The binder covers a patch on pyroglutamyl-peptidase I from Chloroflexota made up of one face of a helix and the neighbouring strand and loops, where hydrophobic and charged side chains lie side by side. It is a minibinder of 77 residues. The structures and the effects on binding described here may be plausible, but all are computed and none has been measured.

Target sequence: MKFLITGFEPFHDHPINPSQLLVESLPDQYLDVQLVKGILPVHHLLGPERLLSLLAGNQPDAVLAFGLAANRTKVSLERVAINLMDYSIADNAGVTVTNRPIDPNGPAAYFSTLPIEQLLSTLVDEEIPTEISLSAGAYLCNQVFYTLMHWVAAQKKRMSAGFIHLPALPEQAARSSGPMPSLPLDYFTRAALLIIDTIILHT

Starting binder sequence: SLRFKLDKDKEKKVQDFVADFKKYMGQPISLYQDKDGYWVAEFEYDPSLSEEEKKIQKDAQEKLAKWLRELFGLDVQ

Folding the sequences together gives this model.
Amino acid sequence: MKFLITGFEPFHDHPINPSQLLVESLPDQYLDVQLVKGILPVHHLLGPERLLSLLAGNQPDAVLAFGLAANRTKVSLERVAINLMDYSIADNAGVTVTNRPIDPNGPAAYFSTLPIEQLLSTLVDEEIPTEISLSAGAYLCNQVFYTLMHWVAAQKKRMSAGFIHLPALPEQAARSSGPMPSLPLDYFTRAALLIIDTIILHT
Amino acid sequence: SLRFKLDKDKEKKVQDFVADFKKYMGQPISLYQDKDGYWVAEFEYDPSLSEEEKKIQKDAQEKLAKWLRELFGLDVQ
């Protein structure tokens, strides 16, 4: 059994990214599951393409994509990816994309196939601040989420896949000139393992 | 391999893009100038690659050529 776990490189004025640190904190093997780990560039072409390359090369049974959403107070289970690029800041190559579809021929949206209601209950019961989010934004995180779910929709086999946004880490909050909520990295590691456990029970 | 001429004002941007492409696509790419002053992005041949791996490398080469043309306006051979 093989899960693909992704995070993002640092971007904008953030010298670290909690999603990269989370992915790097996970073992290569957890129970009977191989965890294939990948870090995606914050790049309008290479981000989605790296994801597609990892999907094609590994053919995973489940996919967990993680990203940073600064200024959120909780781990966010993203319900829906929208067919939109509308960047409020440039990507790491200095490119801004405004009001363009990710796929001009694709549907307006895809729902996560993660068991997000059960994940919410499980994580909250373990005292991990968690919410279901109705918007992953319109930047690289949403773009990767949409690209993932579009690929999943084309597969003949049903699979669990989705996107999870993480708050900032305390060291990021300490360096911020304004208020910035944060959670420690071990909350994210615990959350990821609980999510994997829940998906294993559903298969 | 891919071969193209490159204005000096684009050299760093193209070098950075090819380095990122190499890193994130996991392809063994060398970028250098030949004796005629053309830049060459060479995908290293590995006879131990499977047929599936060879197809992935060929697809990556075609994609790099497409993006070099689209992003930088290069005449890629």
């Amino acid at each position: 059994m093989k899960f693909l776990i992704t995070g993002f490189e640092p971007f904008h004025d953030h010298p670290i990214n909690p999603s990269q640190l989370l992915v790097e904190s996970l073992p290569d093997q957890y129970l009977d599951v191989q965890l294939v780990k990948g870090i995606l560039p914050v790049h309008h072409l290479l981000g989605p393409e790296r994801l597609l390359s990892l999907l094609a090369g590994n053919q995973p049974d489940a996919v967990l994509a993680f990203g940073l959403a600064a200024n959120r107070t909780k781990v966010s289970l993203e319900r829906v990816a929208i067919n939109l690029m509308d960047y409020s800041i440039a990507d790491n190559a200095g490119v801004t994309v405004t009001n363009r579809p990710i796929d001009p021929n694709g549907p307006a949206a895809y729902f996560s196939t993660l068991p997000i209601e059960q994940l919410l209950s499980t994580l909250v019961d373990e005292e991990i601040p968690t919410e279901i989010s109705l918007s992953a934004g319109a930047y690289l995180c949403n773009q990767v989420f949409y690209t993932l779910m579009h690929w999943v929709a084309a597969q003949k086999k049903r699979m669990s896949a989705g996107f999870i946004h993480l708050p900032a880490l305390p060291e990021q909050a300490a360096r911020s000139s304004g208020p910035m909520p944060s959670l420690p990295l071990d909350y994210f590691t615990r959350a990821a393992l609980l999510i994997i456990d829940t998906i294993i029970l559903h298969t | 391999s891919l071969r193209f001429k490159l204005d000096k004002d684009k050299e760093k941007k193209v070098q950075d893009f090819v380095a990122d492409f190499k890193k994130y696509m996991g392809q063994p790419i060398s970028l250098y100038q030949d004796k005629d002053g053309y830049w060459v992005a060479e995908f290293e041949y590995d006879p131990s690659l499977s047929e599936e791996e060879k197809k992935i490398q060929k697809d990556a080469q075609e994609k790099l050529a497409k993006w070099l043309r689209e992003l930088f306006g290069l005449d890629v051979q």

At the start, Phe17 and Phe21 in the binder's first helix rest on target Leu46. Further along that helix, Tyr24 meets target Glu9, Pro41 and Arg50, and Met25 lies against target Glu49. From the binder's second helix, Lys63 pairs with target Glu49, Trp67 covers target Leu45, Leu46 and Glu49, and Leu71 touches target Leu45. Each round alters the working design, meaning the best variant so far.

## Round 1: Position 26

What comes of changing glycine 26 to glutamate, in the loop after the binder's first helix? The substitution is expected to help. Glycine has no side chain and makes no lasting contact, whereas glutamate lies against target Arg50 and forms a salt bridge with it. This pairing of opposite charges probably accounts for the gain, and Glu26 joins the working design.

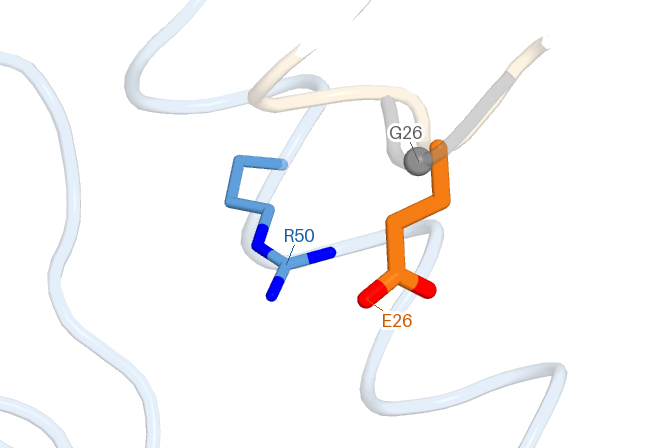
Glycine 26 to glutamate beside target Arg50, with old side chains in gray, new ones in orange and target residues in blue. Throughout, dashed lines are the polar contacts of just the one model drawn; the text counts only contacts that most of the models share.

## Round 2: Position 17

How does the binder respond to phenylalanine 17 to tyrosine, in its first helix? It is predicted to bind far more weakly. Phe17 sits against target His43 and Leu46, and with tyrosine the binder cannot be placed reliably. The only addition is a hydroxyl, which may be crowded here or cut off from water without a hydrogen-bond partner. Phe17 stays.

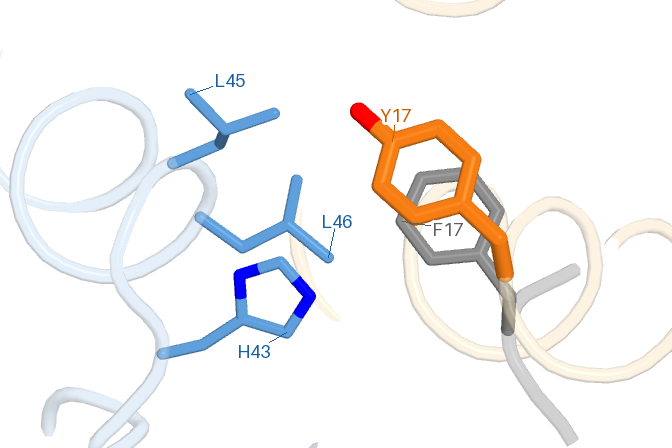
Phenylalanine 17 to tyrosine, with target His43, Leu45 and Leu46.

## Round 3: Position 25

What about methionine 25 to glutamate, at the end of the first helix? This is expected to hurt badly. Methionine rests against target Glu49, and the variant has no dependable bound arrangement. A likely cause is repulsion, since a negative charge now takes the place of a neutral chain beside an acidic target residue. The working design keeps Met25.

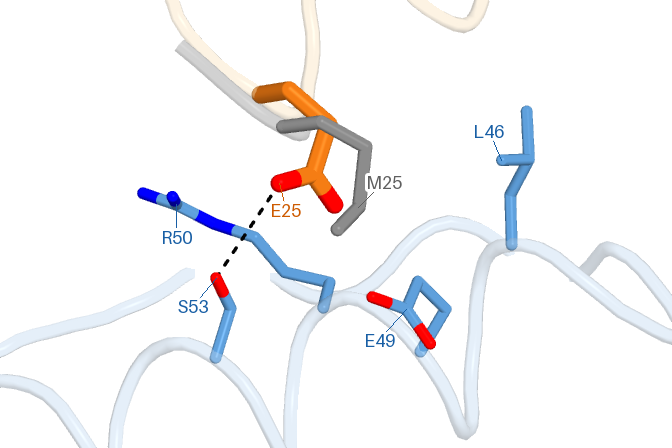
Methionine 25 to glutamate, with target Leu46, Glu49, Arg50 and Ser53.

## Round 4: Position 26

Back in the binder's loop, what does glutamate 26 to threonine do? The variant is expected to be a much weaker binder. Its position on the target becomes uncertain, and short, neutral threonine could not replace the salt bridge to target Arg50. Glycine also lacks that bridge yet gives a defined interface, so threonine's branched side chain may strain the loop as well. Glu26 remains.

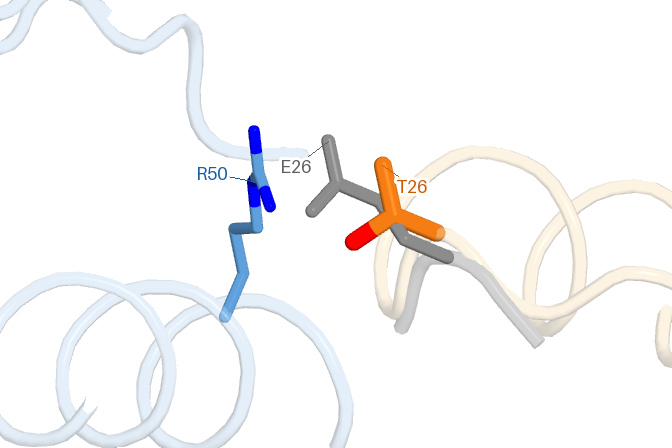
Glutamate 26 to threonine, next to target Arg50.

## Round 5: Positions 17 and 71

What if phenylalanine 17 to methionine comes together with leucine 71 to asparagine, one in each binder helix? The pair is expected to hurt a great deal. Beforehand, Phe17 contacts target His43 and Leu46, and Leu71 contacts target Leu45; afterwards, no convincing complex emerges. Losing the flat ring or putting a small polar amide beside a leucine could each be responsible, and this round cannot separate them. Neither substitution is kept.

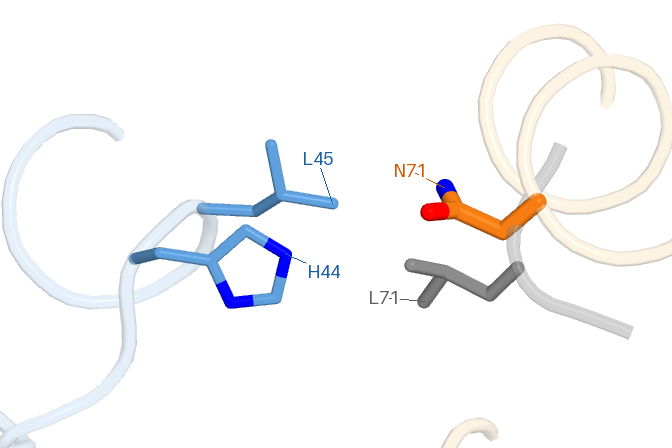
Leucine 71 to asparagine, with target His44 and Leu45.

## Round 6: Positions 20 and 24

How do aspartate 20 to tryptophan and tyrosine 24 to valine fare, a turn apart on the first helix? This variant is predicted to bind much more weakly. Binder Asp20 only grazes target Leu46, but Tyr24 hydrogen-bonds to target Glu9, leans on Pro41 and Arg50, and has a backbone hydrogen bond with Arg50. The variant finds no settled placement. Valine may be too short to do the ring's work, tryptophan may crowd the interface, or both, and the pair is dropped.

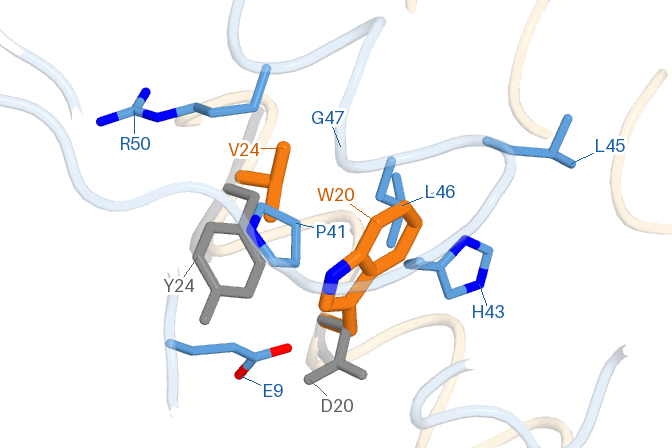
Tyrosine 24 to valine and aspartate 20 to tryptophan, laid onto the earlier design's pose, with target residues including Glu9, Pro41, Leu46 and Arg50.

## Round 7: Position 63

In the binder's second helix, what follows from lysine 63 to threonine? A far weaker binder is expected. Lysine runs alongside target Glu49 and ends in a salt bridge with it, while the threonine variant has no trustworthy fit to the target. Threonine has neither the reach nor the positive charge, and it is also less suited to helices, any of which could matter. Lys63 is retained.

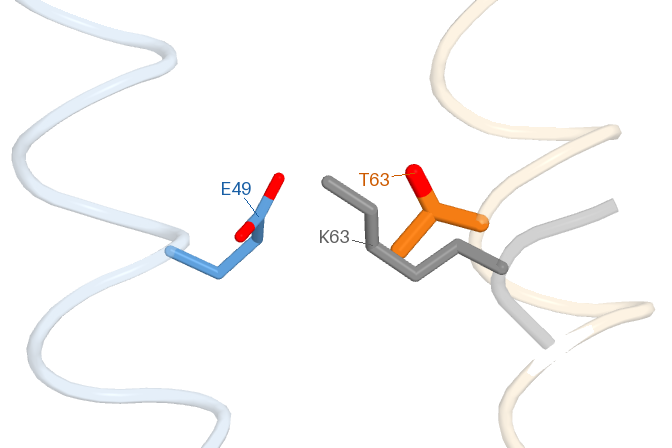
Lysine 63 to threonine, beside target Glu49.

## Round 8: Positions 24 and 67

What is the effect of tyrosine 24 to phenylalanine combined with tryptophan 67 to isoleucine? Together they are expected to hurt. In the first helix, Phe24 still touches target Glu9 and Pro41 and keeps the backbone hydrogen bond with Arg50, but it has no hydroxyl to offer Glu9. Packing against target Arg50 passes to binder Met25.

In the second helix, Ile67 merely brushes target Leu45, where tryptophan spans Leu45, Leu46 and Glu49. Both sites lose contact, so neither takes the blame alone, and the working design is unchanged.

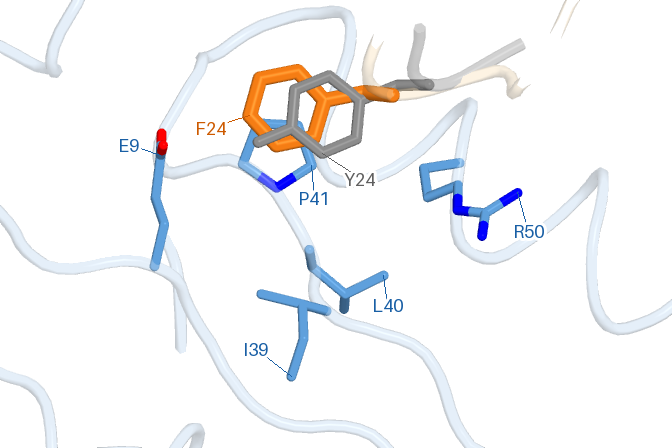
Tyrosine 24 to phenylalanine, with target Glu9, Ile39, Leu40, Pro41 and Arg50.

## Round 9: Position 71

Where does leucine 71 to phenylalanine, in the second helix, leave the binder? It is predicted to bind about as tightly as before. The ring keeps leucine's contact with target Leu45 and also reaches target His44 and Val95. The contacts do not explain why this brings no benefit, but they show that touching more surface need not improve a design. Leu71 stays in place.

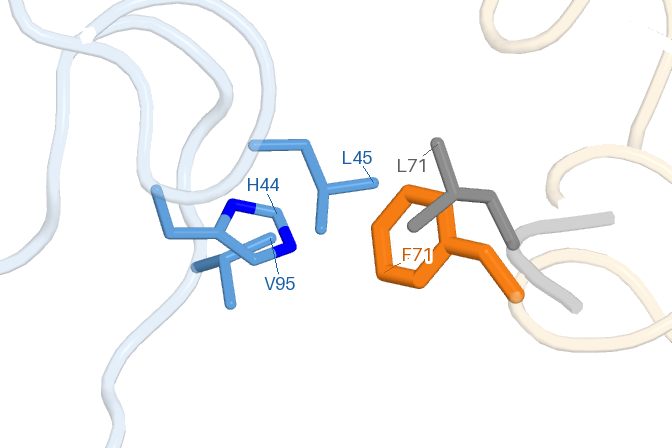
Leucine 71 to phenylalanine, with target His44, Leu45 and Val95.

## Round 10: Position 20

What happens with aspartate 20 to leucine, in the first helix? The result is expected to be a stronger binder. Aspartate skims target Leu46, and leucine makes similarly light contact with His43 and Leu46, so new packing explains little. The gain may come from removing a charge beside a hydrophobic patch, or from leucine's greater tendency to form helices. Leu20 is carried forward.

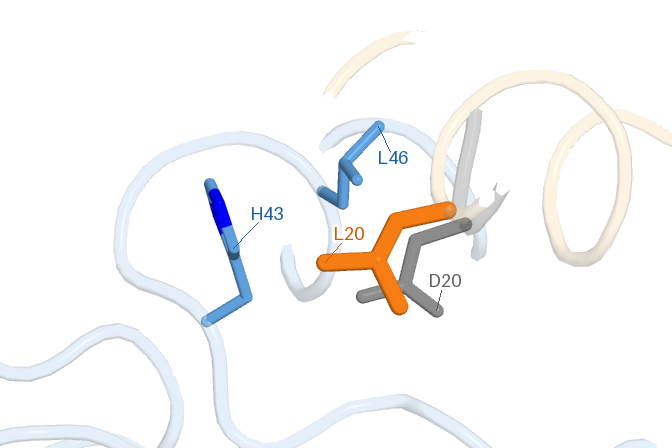
Aspartate 20 to leucine, near target His43 and Leu46.

## Round 11: Position 26

How does glutamate 26 to tryptophan play out in the binder's loop? It is expected to hurt severely. Glutamate supplies the salt bridge to target Arg50, and with tryptophan no clear binding mode appears. An aromatic ring can stack on arginine in principle, but here bulk seems a poor substitute for negative charge. The working design holds on to Glu26.

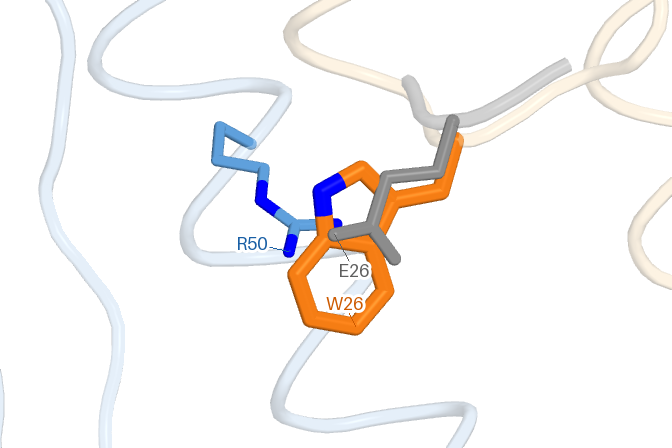
Glutamate 26 to tryptophan, alongside target Arg50.

## Round 12: Position 17

What does phenylalanine 17 to arginine bring to the first helix? The design is predicted to bind far more weakly. Phe17 now touches target His43 and Leu46 only lightly, yet replacing it leaves the complex poorly defined. A charged group may be costly near the target's leucines, or the ring may support the binder's own fold. Arginine is set aside.

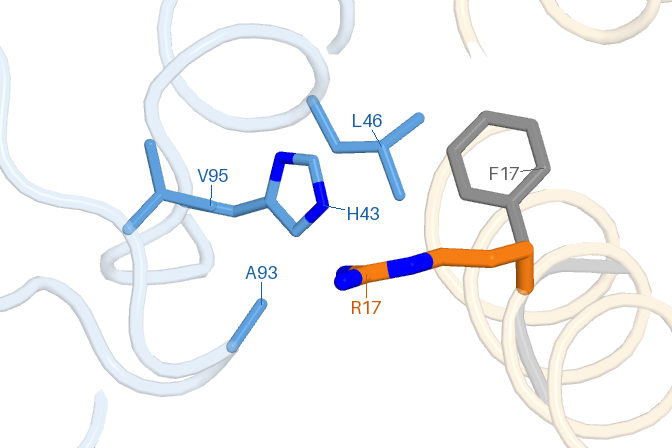
Phenylalanine 17 to arginine, laid onto the earlier design's pose, with target His43, Leu46, Ala93 and Val95.

## Round 13: Position 25

And methionine 25 to glutamine, a side chain of similar length in the first helix? This variant is expected to be a much weaker binder. Methionine fits against target Leu46 and Glu49, whereas glutamine leaves Leu46 and makes only glancing contact with Glu49, Arg50 and Ser53. Since neutral glutamine also does poorly, repulsion is probably not the whole story for glutamate in round 3. The site appears to need a nonpolar chain, and Met25 is kept.

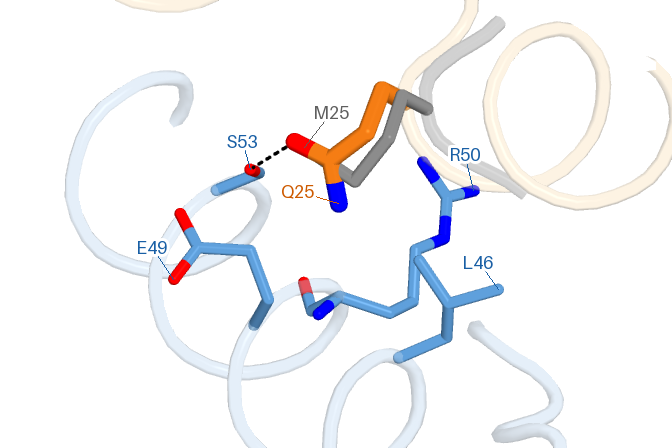
Methionine 25 to glutamine, with target Leu46, Glu49, Arg50 and Ser53.

## Round 14: Position 67

What results from tryptophan 67 to valine, in the second helix? The substitution is expected to hurt greatly. Tryptophan's broad ring system lies across target Leu45, Leu46 and Glu49, while valine reaches only Leu45. Other binder residues shift too: Met25 trades target Leu46 for Arg50, and Leu71 loses target Leu45. This suggests that Trp67 both covers the hydrophobic patch and holds its neighbours in position, and it stays.

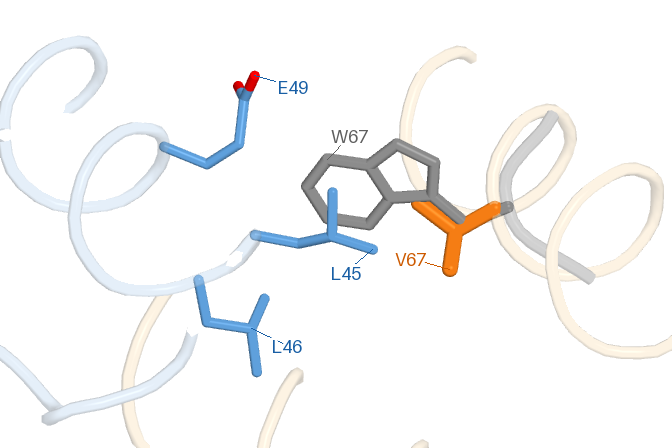
Tryptophan 67 to valine, with target Leu45, Leu46 and Glu49.

## Round 15: Position 24

How does the first helix take tyrosine 24 to tryptophan? The variant is predicted to bind more tightly. Tyrosine's hydrogen bond to target Glu9 gives way to packing, and the larger ring extends to Ile39 and Leu40 on the target's strand. Contacts with target Pro41 and Arg50 persist, including the backbone hydrogen bond, and binder Met25 now meets Arg50 too. The wider coverage apparently outweighs the lost hydrogen bond, and Trp24 enters the working design.

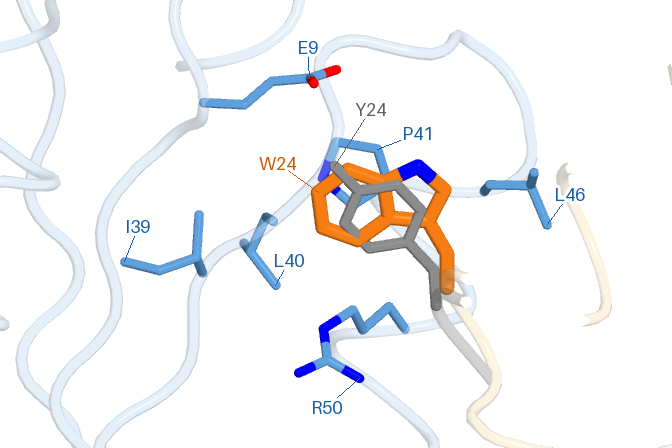
Tyrosine 24 to tryptophan, with target Glu9, Ile39, Leu40, Pro41, Leu46 and Arg50.

## Round 16: Position 17

What of phenylalanine 17 to threonine, earlier in the same helix? Much weaker binding is predicted. At this stage Phe17 just brushes target His43, so its contacts do not explain why the threonine variant lacks a reliable placement. A small, polar, branched residue may unsettle the helix or leave a gap within the binder. Phenylalanine remains.

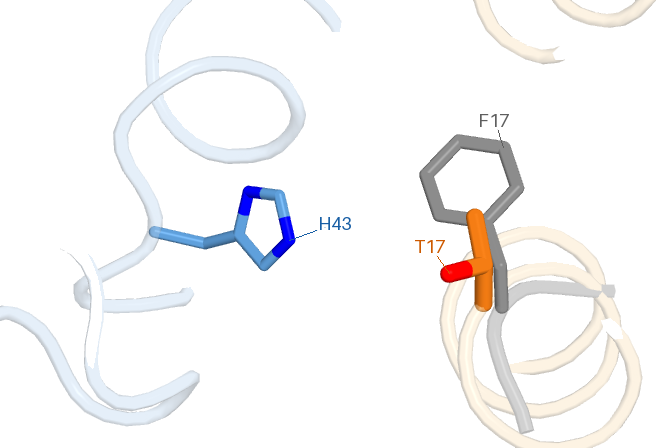
Phenylalanine 17 to threonine, beside target His43.

## Round 17: Positions 52 and 71

What do glutamate 52 to serine and leucine 71 to glutamate do, at opposite ends of the second helix? Jointly they are expected to help. Binder Glu52 makes faint contact with target Ala56 and Gly57, and serine makes none that lasts. Binder Glu71 rests on target Leu45 as leucine does, perhaps through its methylene groups with the charge facing water, and binder Phe17 gains contact with Leu45 as well. The contacts do not show which substitution is responsible, and both are carried forward.

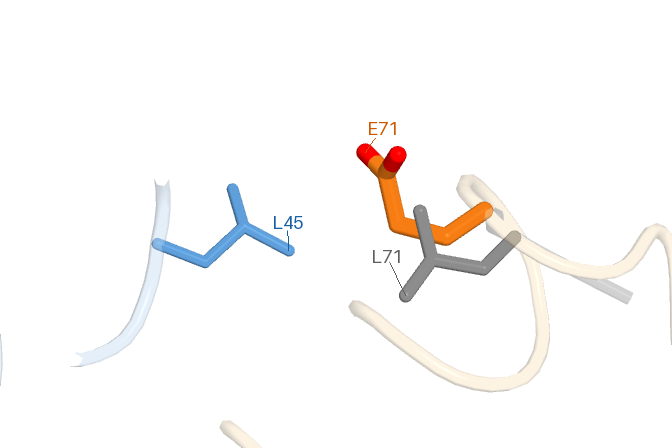
Leucine 71 to glutamate, next to target Leu45.

## Round 18: Position 20

What comes of leucine 20 to isoleucine, an exchange of isomers in the first helix? The variant is expected to be a weaker binder. Leucine lightly touches target His43 and Leu46, while isoleucine sits more firmly on Leu46 alone, so the contacts give no clear reason. Isoleucine branches close to the backbone and, like aspartate, favors helices less than leucine does, which may be the cause. Leu20 is retained.

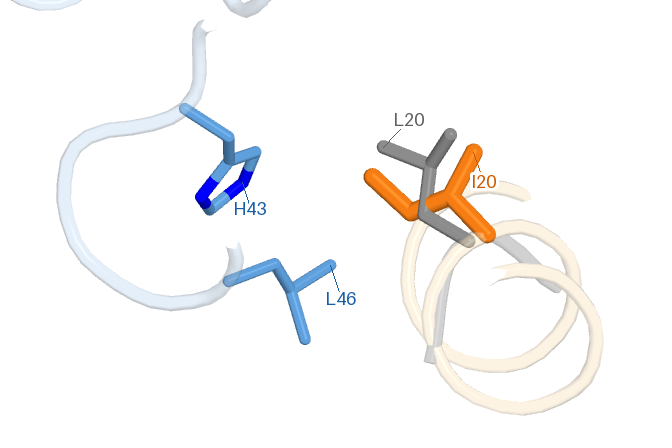
Leucine 20 to isoleucine, with target His43 and Leu46.

## The resulting design and what the target favors

The best design overall is the one from round 17: SLRFKLDKDKEKKVQDFVALFKKWMEQPISLYQDKDGYWVAEFEYDPSLSESEKKIQKDAQEKLAKWLREEFGLDVQ

It carries aspartate 20 to leucine, tyrosine 24 to tryptophan, glycine 26 to glutamate, glutamate 52 to serine and leucine 71 to glutamate. It is predicted to bind far more tightly than the start, and its interface is modelled with confidence.

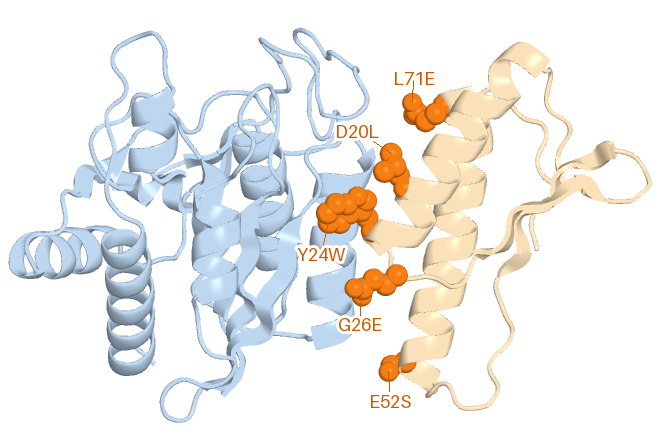
The whole final complex, with the target in pale blue, the binder in pale orange and the side chains that differ from the start as orange spheres.

The predictions favor large, mostly nonpolar side chains at the centre of the interface. Binder Trp67 covers target Leu45, Leu46 and Glu49, binder Phe21 and Met25 close around target Leu46, and binder Trp24 spreads over target Glu9, Ile39, Leu40, Pro41 and Arg50. Beside these, they favor complementary charges, with binder Glu26 facing target Arg50 and binder Lys63 facing target Glu49.

At the margins, they favor phenylalanine at binder position 17 and leucine at 20, despite modest contacts. Position 71 is more permissive, accepting leucine, phenylalanine or, in company with Ser52, glutamate. The choices they disfavor in the binder are polar or charged residues at 17 and 25, a small side chain at 67, isoleucine in place of leucine at 20, and giving up either salt bridge.